# Shaping a nanobody against a Pyrobaculum DUF2203 protein

The starting design is a nanobody (VHH) set against a DUF2203 domain-containing protein from Pyrobaculum.

Target: MRLFTLKEANEIIKELRPLLLPVVQTARRWDSLTPQEMEEMERQAEWLLKAAAEMGFIIRDFVNGIVDFPAVTKNGEFVYLCWKVDEPEVMFYHGPEGFRGRRRINPELFQ

Starting nanobody: QVQLVESGGGLVRPGGSLRLSCAASGSTSRINNAGWYRQAPGKQRELVARILSIGMRLYADSVKGRFTISRDNAKNAVYLQMNSLKPEDTAVYYCNASLPDNPSVEYWGQGTQVTVSS

The two are predicted to dock like this:
């Protein structure tokens, strides 16, 4: 499993945001999609899932645009740096409690 | 606490069919992403099929054309229709799912045995 630094995660989301945001926006209106729009969204989502797997980060949810980056704190604790596509940068992390329990990043815990 | 319960496993001859079911209980939220994994003795657990919140379905190459994943949002359940079963499909099948408000947390069922034998 690849581990990401905060800097690496913030670099990746600069490239990821313009690709992920259109998929998320389309997914939010999925009840009204034509078959053609659905097929295009599915193709884009599949490409993103393959890219994420190759790079080692996780797209958790296309409806809300939630992305997790495996990381380790300076204390050696295994966590996820967590980004939601409408957030300007990676500002939160969580452990096993997941997205719902995410905490604001403390600079002393990460590089 | 969410619990996933698999059912529908059993013994079947090669060429036969089974339908696996996975019901989520203990949650008022609809299942978000869900999937089926399988593990044969001495092997790593592997993905069989997934169904995403956006409706997209993904299959392992070894099961494409034979297995179909689906879900019933009203029953909060996920299904795996398994046709043209082969001996190499023999495994314990596990249901996996997440919820929309906390998609980083994955829930696992305890598994159901599928045995394909002459």
């Amino acid at each position: 499993m690849r581990l990401f630094t905060l800097k690496e995660a913030n670099e990746i989301i600069k490239e990821l945001r313009p690709l992920l945001l259109p998929v998320v926006q389309t997914a939010r209106r999925w009840d009204s999609l034509t078959p053609q729009e659905m097929e295009e969204m599915e193709r884009q989502a599949e490409w993103l899932l393959k890219a994420a797997a190759e790079m080692g980060f996780i797209i958790r949810d296309f409806v809300n645009g939630i992305v997790d980056f495996p990381a380790v704190t300076k204390n050696g604790e295994f966590v996820y740096l967590c980004w939601k596509v409408d957030e300007p940068e990676v500002m939160f992390y969580h452990g096993p409690e997941g997205f719902r329990g995410r905490r604001r990043i403390n600079p002393e815990l990460f590089q | 606490q969410v619990q996933l319960v698999e059912s529908g496993g059993g013994l079947v001859r090669p060429g036969g069919s089974l339908r696996l079911s996975c019901a989520a209980s203990g949650s008022t939220s609809r299942i978000n992403n869900a999937g089926w994994y399988r593990q044969a003795p001495g092997k790593q657990r592997e993905l069989v099929a997934r169904i995403l919140s956006i409706g997209m379905r993904l299959y392992a190459d070894s099961v494409k054309g034979r297995f179909t994943i689906s879900r019933d949002n009203a029953k909060n359940a996920v299904y795996l229709q398994m046709n043209s079963l082969k001996p190499e499909d023999t495994a314990v099948y596990y249901c996996n799912a997440s919820l929309p408000d906390n998609p980083s947390v994955e829930y696992w069922g305890q598994g159901t045995q599928v045995t394909v034998s002459s």

All structures and binding effects here are computed, not observed. Numbering runs sequentially along each chain rather than by an antibody scheme. Target residues are labelled as such, and all others belong to the nanobody.

CDR2 rests on target Met41, Glu42, Glu46 and Phe62. CDR3 lies along target loop Glu97 to Arg100 and nearby strands, where Glu106 forms a salt bridge with target Arg60. Each step mutates the reference, the best design so far.

## Step 1: R57K/L99F

Problem: Neither Arg57 in CDR2 nor Leu99 in CDR3 touches the target consistently. Is the R57K/L99F variant predicted to bind more tightly than the reference?

Solution: No, about as tightly, so the reference stays. The new side chains make no lasting contact either, which probably explains the tolerance.

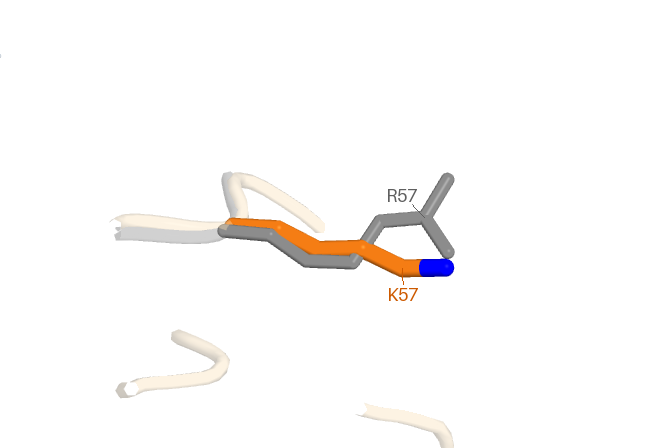
R57K has no target residue near enough to draw; close-ups show old side chains in gray, new ones in orange and target residues in blue. Dashes in these pictures mark polar contacts in a single prediction; the discussion ignores those that don't recur across predictions.

## Step 2: S53V/N102D

Problem: Ser53 in CDR2 grazes target Asp61 and Val63. Asn102 in CDR3 hydrogen-bonds to the backbone of target Glu97, Phe99 and Arg100. Does S53V/N102D give better predicted affinity than the reference has?

Solution: No, about equal affinity, and neither mutation is kept. Val53 finds no stable partner, while Asp102 retains the bonds to target Phe99 and Arg100. Its similar shape probably lets aspartate stand in for asparagine.

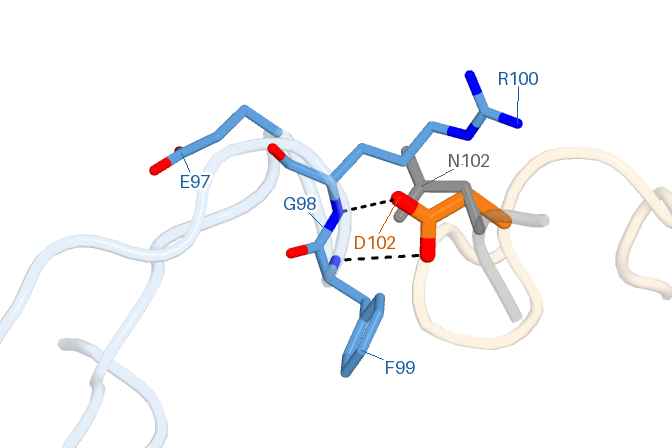
N102D beside target Glu97, Gly98, Phe99 and Arg100.

## Step 3: N102G/P103G

Problem: Asn102 holds the target loop, and Pro103 sits against target Arg60, Asp61 and Ile66. Quick check on N102G/P103G: predicted gain, loss, or wash?

Solution: A large loss, and the pair is dropped. No reliable bound arrangement emerges. Glycines remove both side chains and loosen the backbone, probably costing CDR3 its shape.

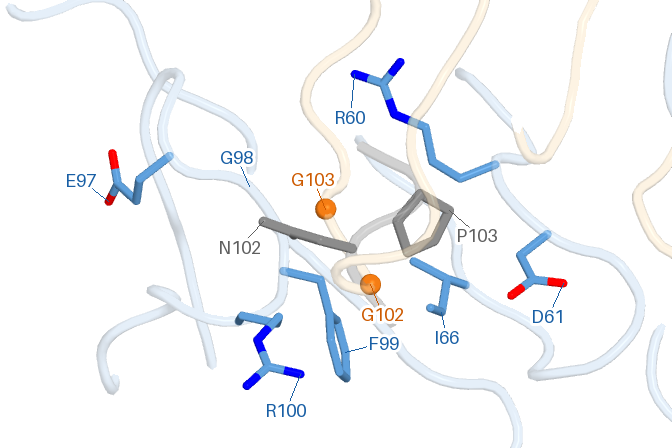
N102G/P103G with target Arg60, Asp61, Ile66 and Glu97 to Arg100.

## Step 4: S53E/D101E

Problem: Ser53 only brushes the target, while Asp101 in CDR3 forms a salt bridge with target Arg100. Is the S53E/D101E variant expected to bind more tightly?

Solution: Yes, more tightly, and it becomes the reference. Glu53 lies against target Asp61 and Val63 and hydrogen-bonds to the backbone of target Phe62 and Val63. Asn32 gains a bond to target Asp61. These additions plausibly outweigh the lost salt bridge at 101 and the like charges of Glu53 and target Asp61, though neither mutation is tested alone.

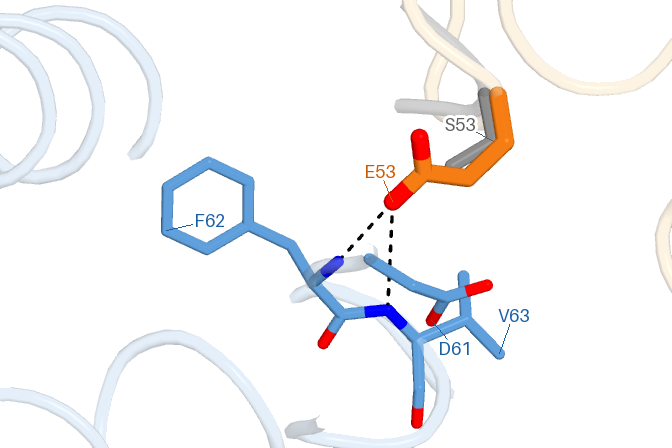
S53E beside target Asp61, Phe62 and Val63.

## Step 5: P100S/V105N

Problem: In CDR3, Pro100 skims target Asn64, and Val105 skims target Pro96 to Gly98. Does P100S/V105N improve computed affinity?

Solution: No, affinity is poorer, and the reference stands. Ser100 has no steady partner, while Asn105 bonds to the backbone of target Pro96. The contacts do not explain the decline, but losing proline's stiffness might.

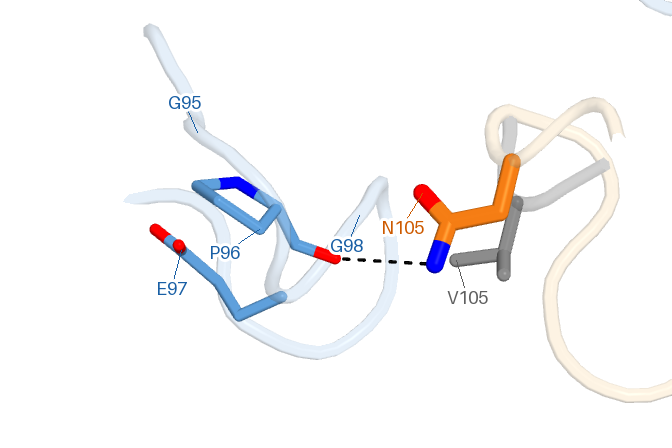
V105N beside target Gly95, Pro96, Glu97 and Gly98.

## Step 6: N32G/S104N

Problem: Asn32 in CDR1 hydrogen-bonds to target Asp61, and Ser104 in CDR3 to target Asp68 and His94. Is N32G/S104N a predicted gain, loss, or wash?

Solution: A large loss, so both are discarded. Asn104 keeps serine's bonds and adds the backbone of target Phe99, but Gly32 loses contact and Glu53 loses part of its hold. Crowding at 104 or a looser CDR1 could be responsible.

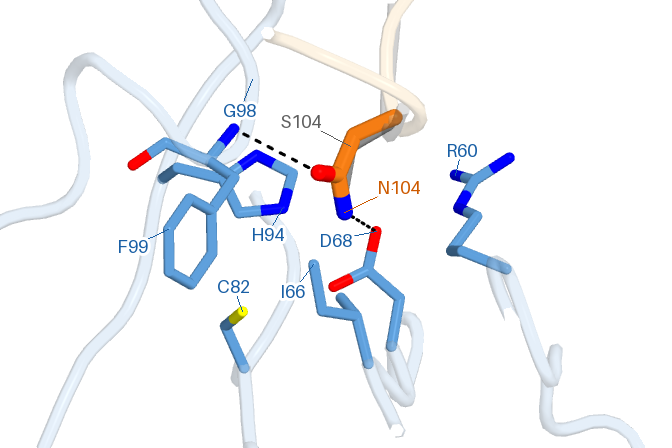
S104N among target Arg60, Asp68, His94, Gly98 and Phe99.

## Step 7: S104E

Problem: Besides bonding to target Asp68 and His94, Ser104 nestles against target Arg60 and Gly98. Is the S104E variant modelled to bind more tightly?

Solution: No, far less tightly, and it is set aside. The nanobody cannot be placed with confidence. Glutamate is probably too long here, and it would bring negative charge close to target Asp68.

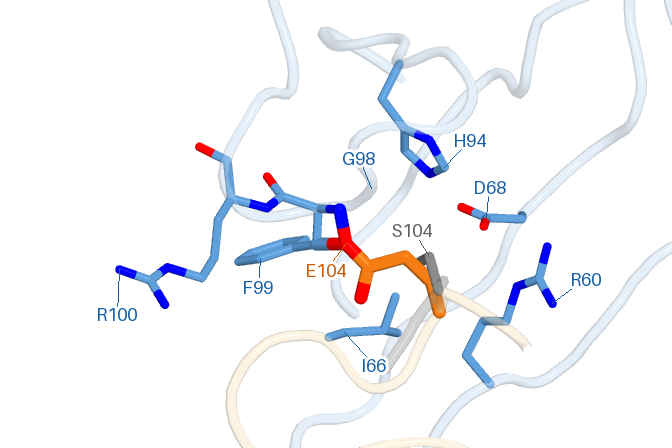
S104E among target Arg60, Ile66, Asp68 and His94.

## Step 8: N32E

Problem: Asn32 hydrogen-bonds to target Asp61. Does N32E give better predicted affinity?

Solution: No, about equal affinity, leaving the reference unchanged. Glu32 makes no lasting contact, so the bond seems dispensable. By inference, S104N is the likelier cause of the loss in step 6.

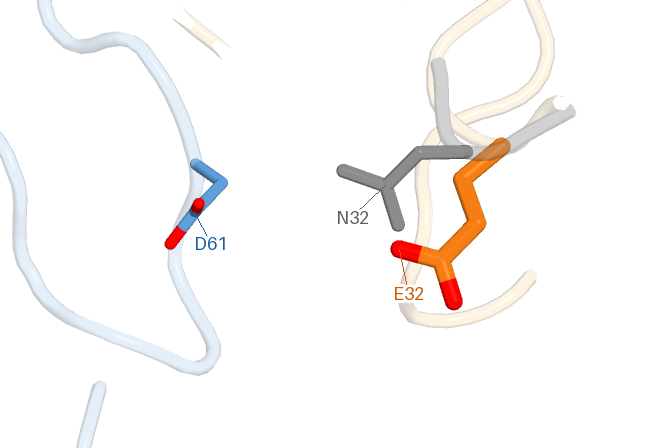
N32E near target Asp61.

## Step 9: L52S/E53Q

Problem: Leu52 in CDR2 lightly touches target Leu49 and Phe62, and Glu53 bonds to the backbone of target Phe62 and Val63. Quick check on L52S/E53Q: computed gain, loss, or wash?

Solution: A loss, and the reference holds. Ser52 disengages, and Gln53 merely grazes target Asp61 and Val63. Glutamate's carboxylate may suit those backbone groups better than an amide does, although losing leucine could also contribute.

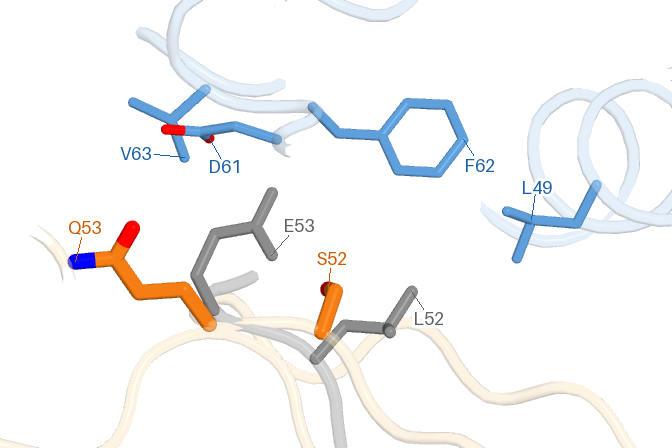
L52S/E53Q with target Leu49, Asp61, Phe62 and Val63.

## Step 10: P103I/S104I

Problem: Pro103 rests on target Asp61 and Ile66, and Ser104 bonds to target Asp68 and His94. Is the P103I/S104I variant predicted to bind more tightly?

Solution: No, far less tightly, and it is dropped. No dependable complex emerges. The branched isoleucines probably crowd the site while supplying neither proline's ring nor serine's hydroxyl.

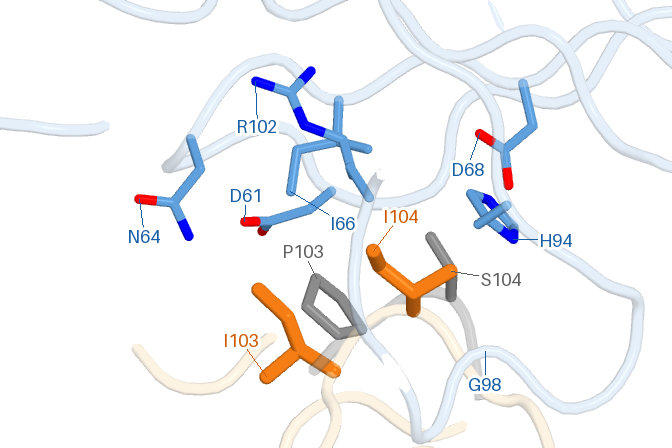
P103I/S104I with target Asp61, Ile66, Asp68 and His94.

## Step 11: L52T/N102D

Problem: Leu52 brushes target Leu49 and Phe62, while Asn102 bonds to the backbone of target Glu97, Phe99 and Arg100. Does L52T/N102D give better expected affinity?

Solution: Yes, far better affinity, making this the new reference. Thr52 settles against target Leu49 and Phe62, and Asp102 bonds to the backbone of target Phe99 and Arg100. Leu58 now meets target Leu49 and Lys50, and Arg50 bonds to the backbone of target Ile59.

Compact threonine may seat CDR2 more closely while offering a methyl group that serine lacks. N102D was part of a neutral pair in step 2, which hints at a role for Thr52 without isolating it.

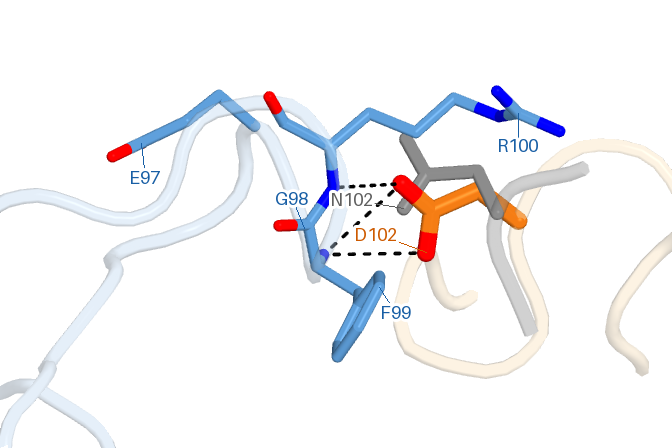
N102D against target Glu97, Gly98, Phe99 and Arg100.

## Step 12: N33S

Problem: Asn33 in CDR1 hydrogen-bonds to the backbone of target Arg60. Is N33S a predicted gain, loss, or wash?

Solution: A gain, and it joins the reference. Ser33 hardly reaches target Arg60, whose backbone now bonds to the nanobody's Arg50. The smaller side chain may make room for this neighbour.

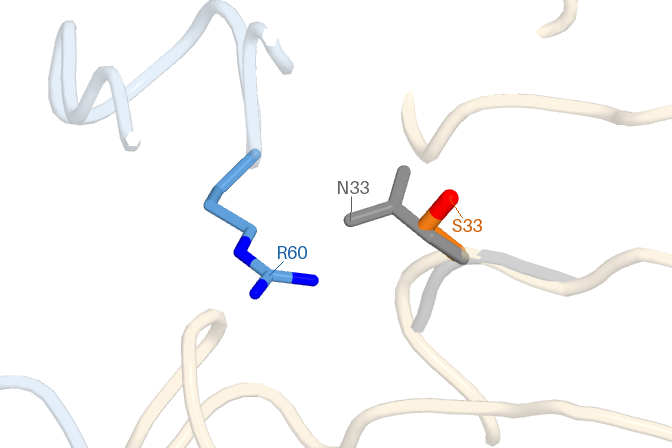
N33S beside target Arg60.

## Step 13: R57G/S104F

Problem: Arg57 now grazes target Leu49, while Ser104 bonds to target Asp68 and lies against target Gly98 and Phe99. Is the R57G/S104F variant computed to bind more tightly?

Solution: No, far less tightly, so the reference stays. The variant's position on the target is uncertain. Phenylalanine may be too bulky, and glycine may loosen CDR2.

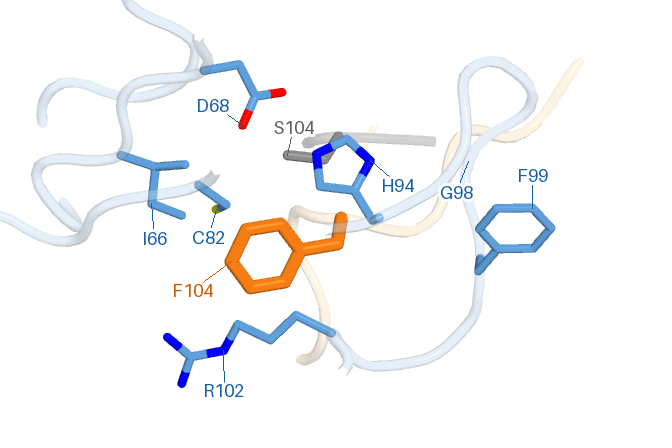
S104F among target Ile66, Asp68, His94, Gly98 and Phe99.

## Step 14: P103V/S104F

Problem: Pro103 presses against target Arg60, Asp61 and Ile66, next to the bond between Ser104 and target Asp68. Does P103V/S104F improve predicted affinity?

Solution: No, affinity is far poorer, and neither mutation is kept. There is no trustworthy arrangement to inspect. As in step 10, hydrophobic replacements probably disrupt a snug, partly polar fit.

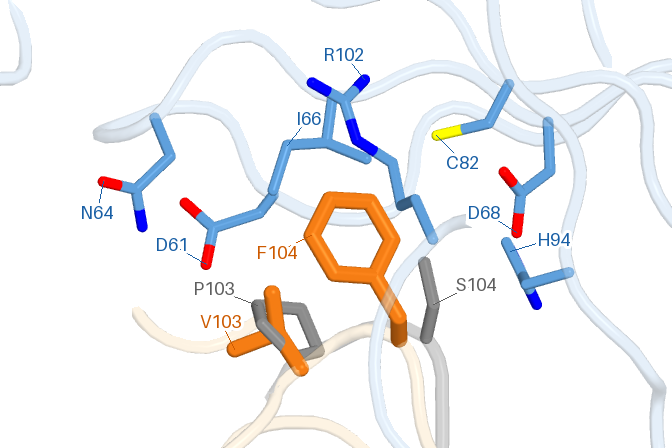
P103V/S104F with target Asp61, Ile66, Asp68 and His94.

## Step 15: E101D/D102Q

Problem: The backbone of Glu101 bonds to target Arg100, and Asp102 bonds to the backbone of target Phe99 and Arg100. Quick check on E101D/D102Q: modelled gain, loss, or wash?

Solution: A large loss, and the pair is discarded. Both new residues only skim target Arg100. The starting design accommodates Asp101, so the likelier cause is Gln102, perhaps too long to align with the loop's backbone.

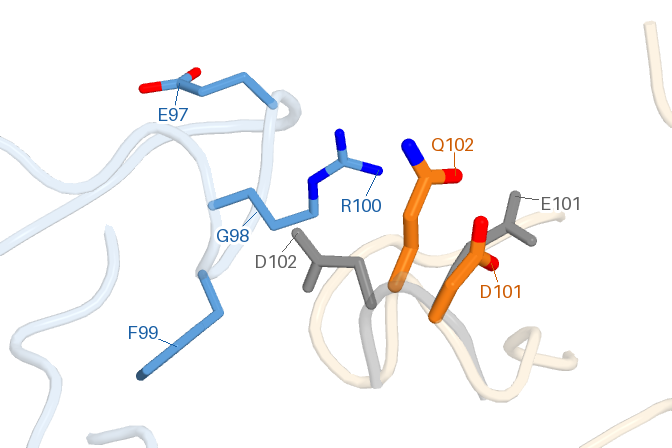
E101D/D102Q beside target Glu97, Gly98, Phe99 and Arg100.

## Step 16: S104F

Problem: Ser104 sits against target Gly98 and Phe99 and bonds to target Asp68. Is the variant with S104F alone predicted to bind more tightly?

Solution: No, far less tightly, and the reference stands. Again no convincing complex forms. S104F is enough to cause losses like those in steps 13 and 14, probably because its ring neither fits nor replaces the hydrogen bond.

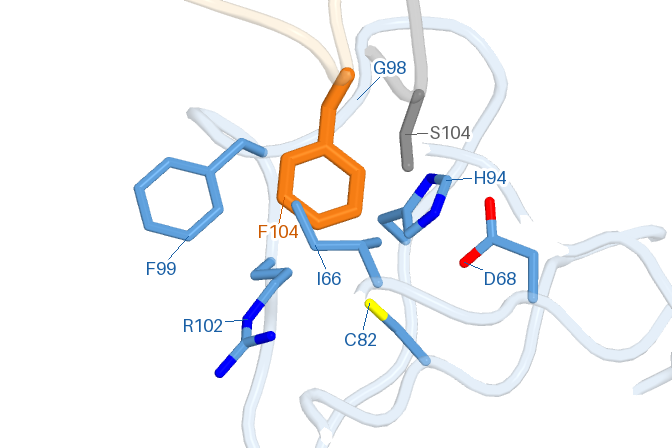
S104F with target Asp68, Cys82, His94, Gly98 and Phe99.

## The resulting design: N33S/L52T/S53E/D101E/N102D

The best design carries the mutations from steps 4, 11 and 12. Its interface is confidently modelled, and its predicted binding is far better than the start's.

Final nanobody: QVQLVESGGGLVRPGGSLRLSCAASGSTSRINSAGWYRQAPGKQRELVARITEIGMRLYADSVKGRFTISRDNAKNAVYLQMNSLKPEDTAVYYCNASLPEDPSVEYWGQGTQVTVSS

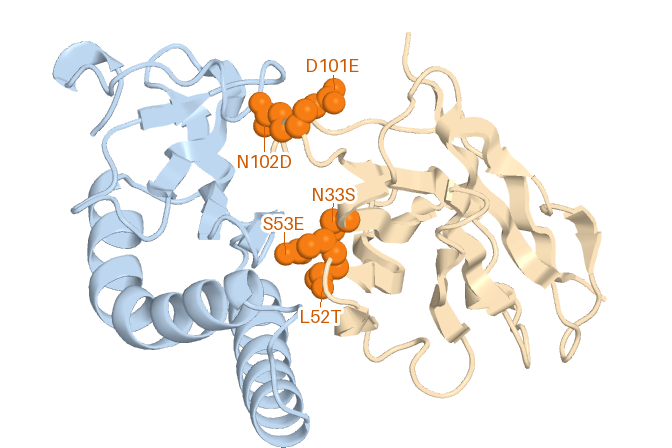
The final complex, with the target in pale blue, the nanobody in pale orange and mutated side chains as orange spheres.

## What this target wants

In CDR3, the predictions favor short, polar Asp or Asn at 102 for the target loop's backbone, proline at 103 against target Asp61 and Ile66, and serine at 104 facing target Asp68. Glu106 pairs with target Arg60 and bonds to target Tyr80, though it is never varied.

In CDR2, they favor compact threonine at 52 and glutamate at 53, which reaches the backbone of target Phe62 and Val63, although each arrives with a partner mutation. Ile54, Met56 and Leu58 supply hydrophobic packing, and a small serine at 33 appears to help Arg50 reach the target's strand.

Positions 32, 57 and 99 tolerate some change. The predictions argue against trading away Thr52 or Glu53 only as far as paired mutations can show, and the same caution applies to losing Pro100, glutamine at 102 and glycines at 102 and 103. The clearest thing to avoid is a larger side chain at 104: every variant carrying one is predicted to bind far more weakly.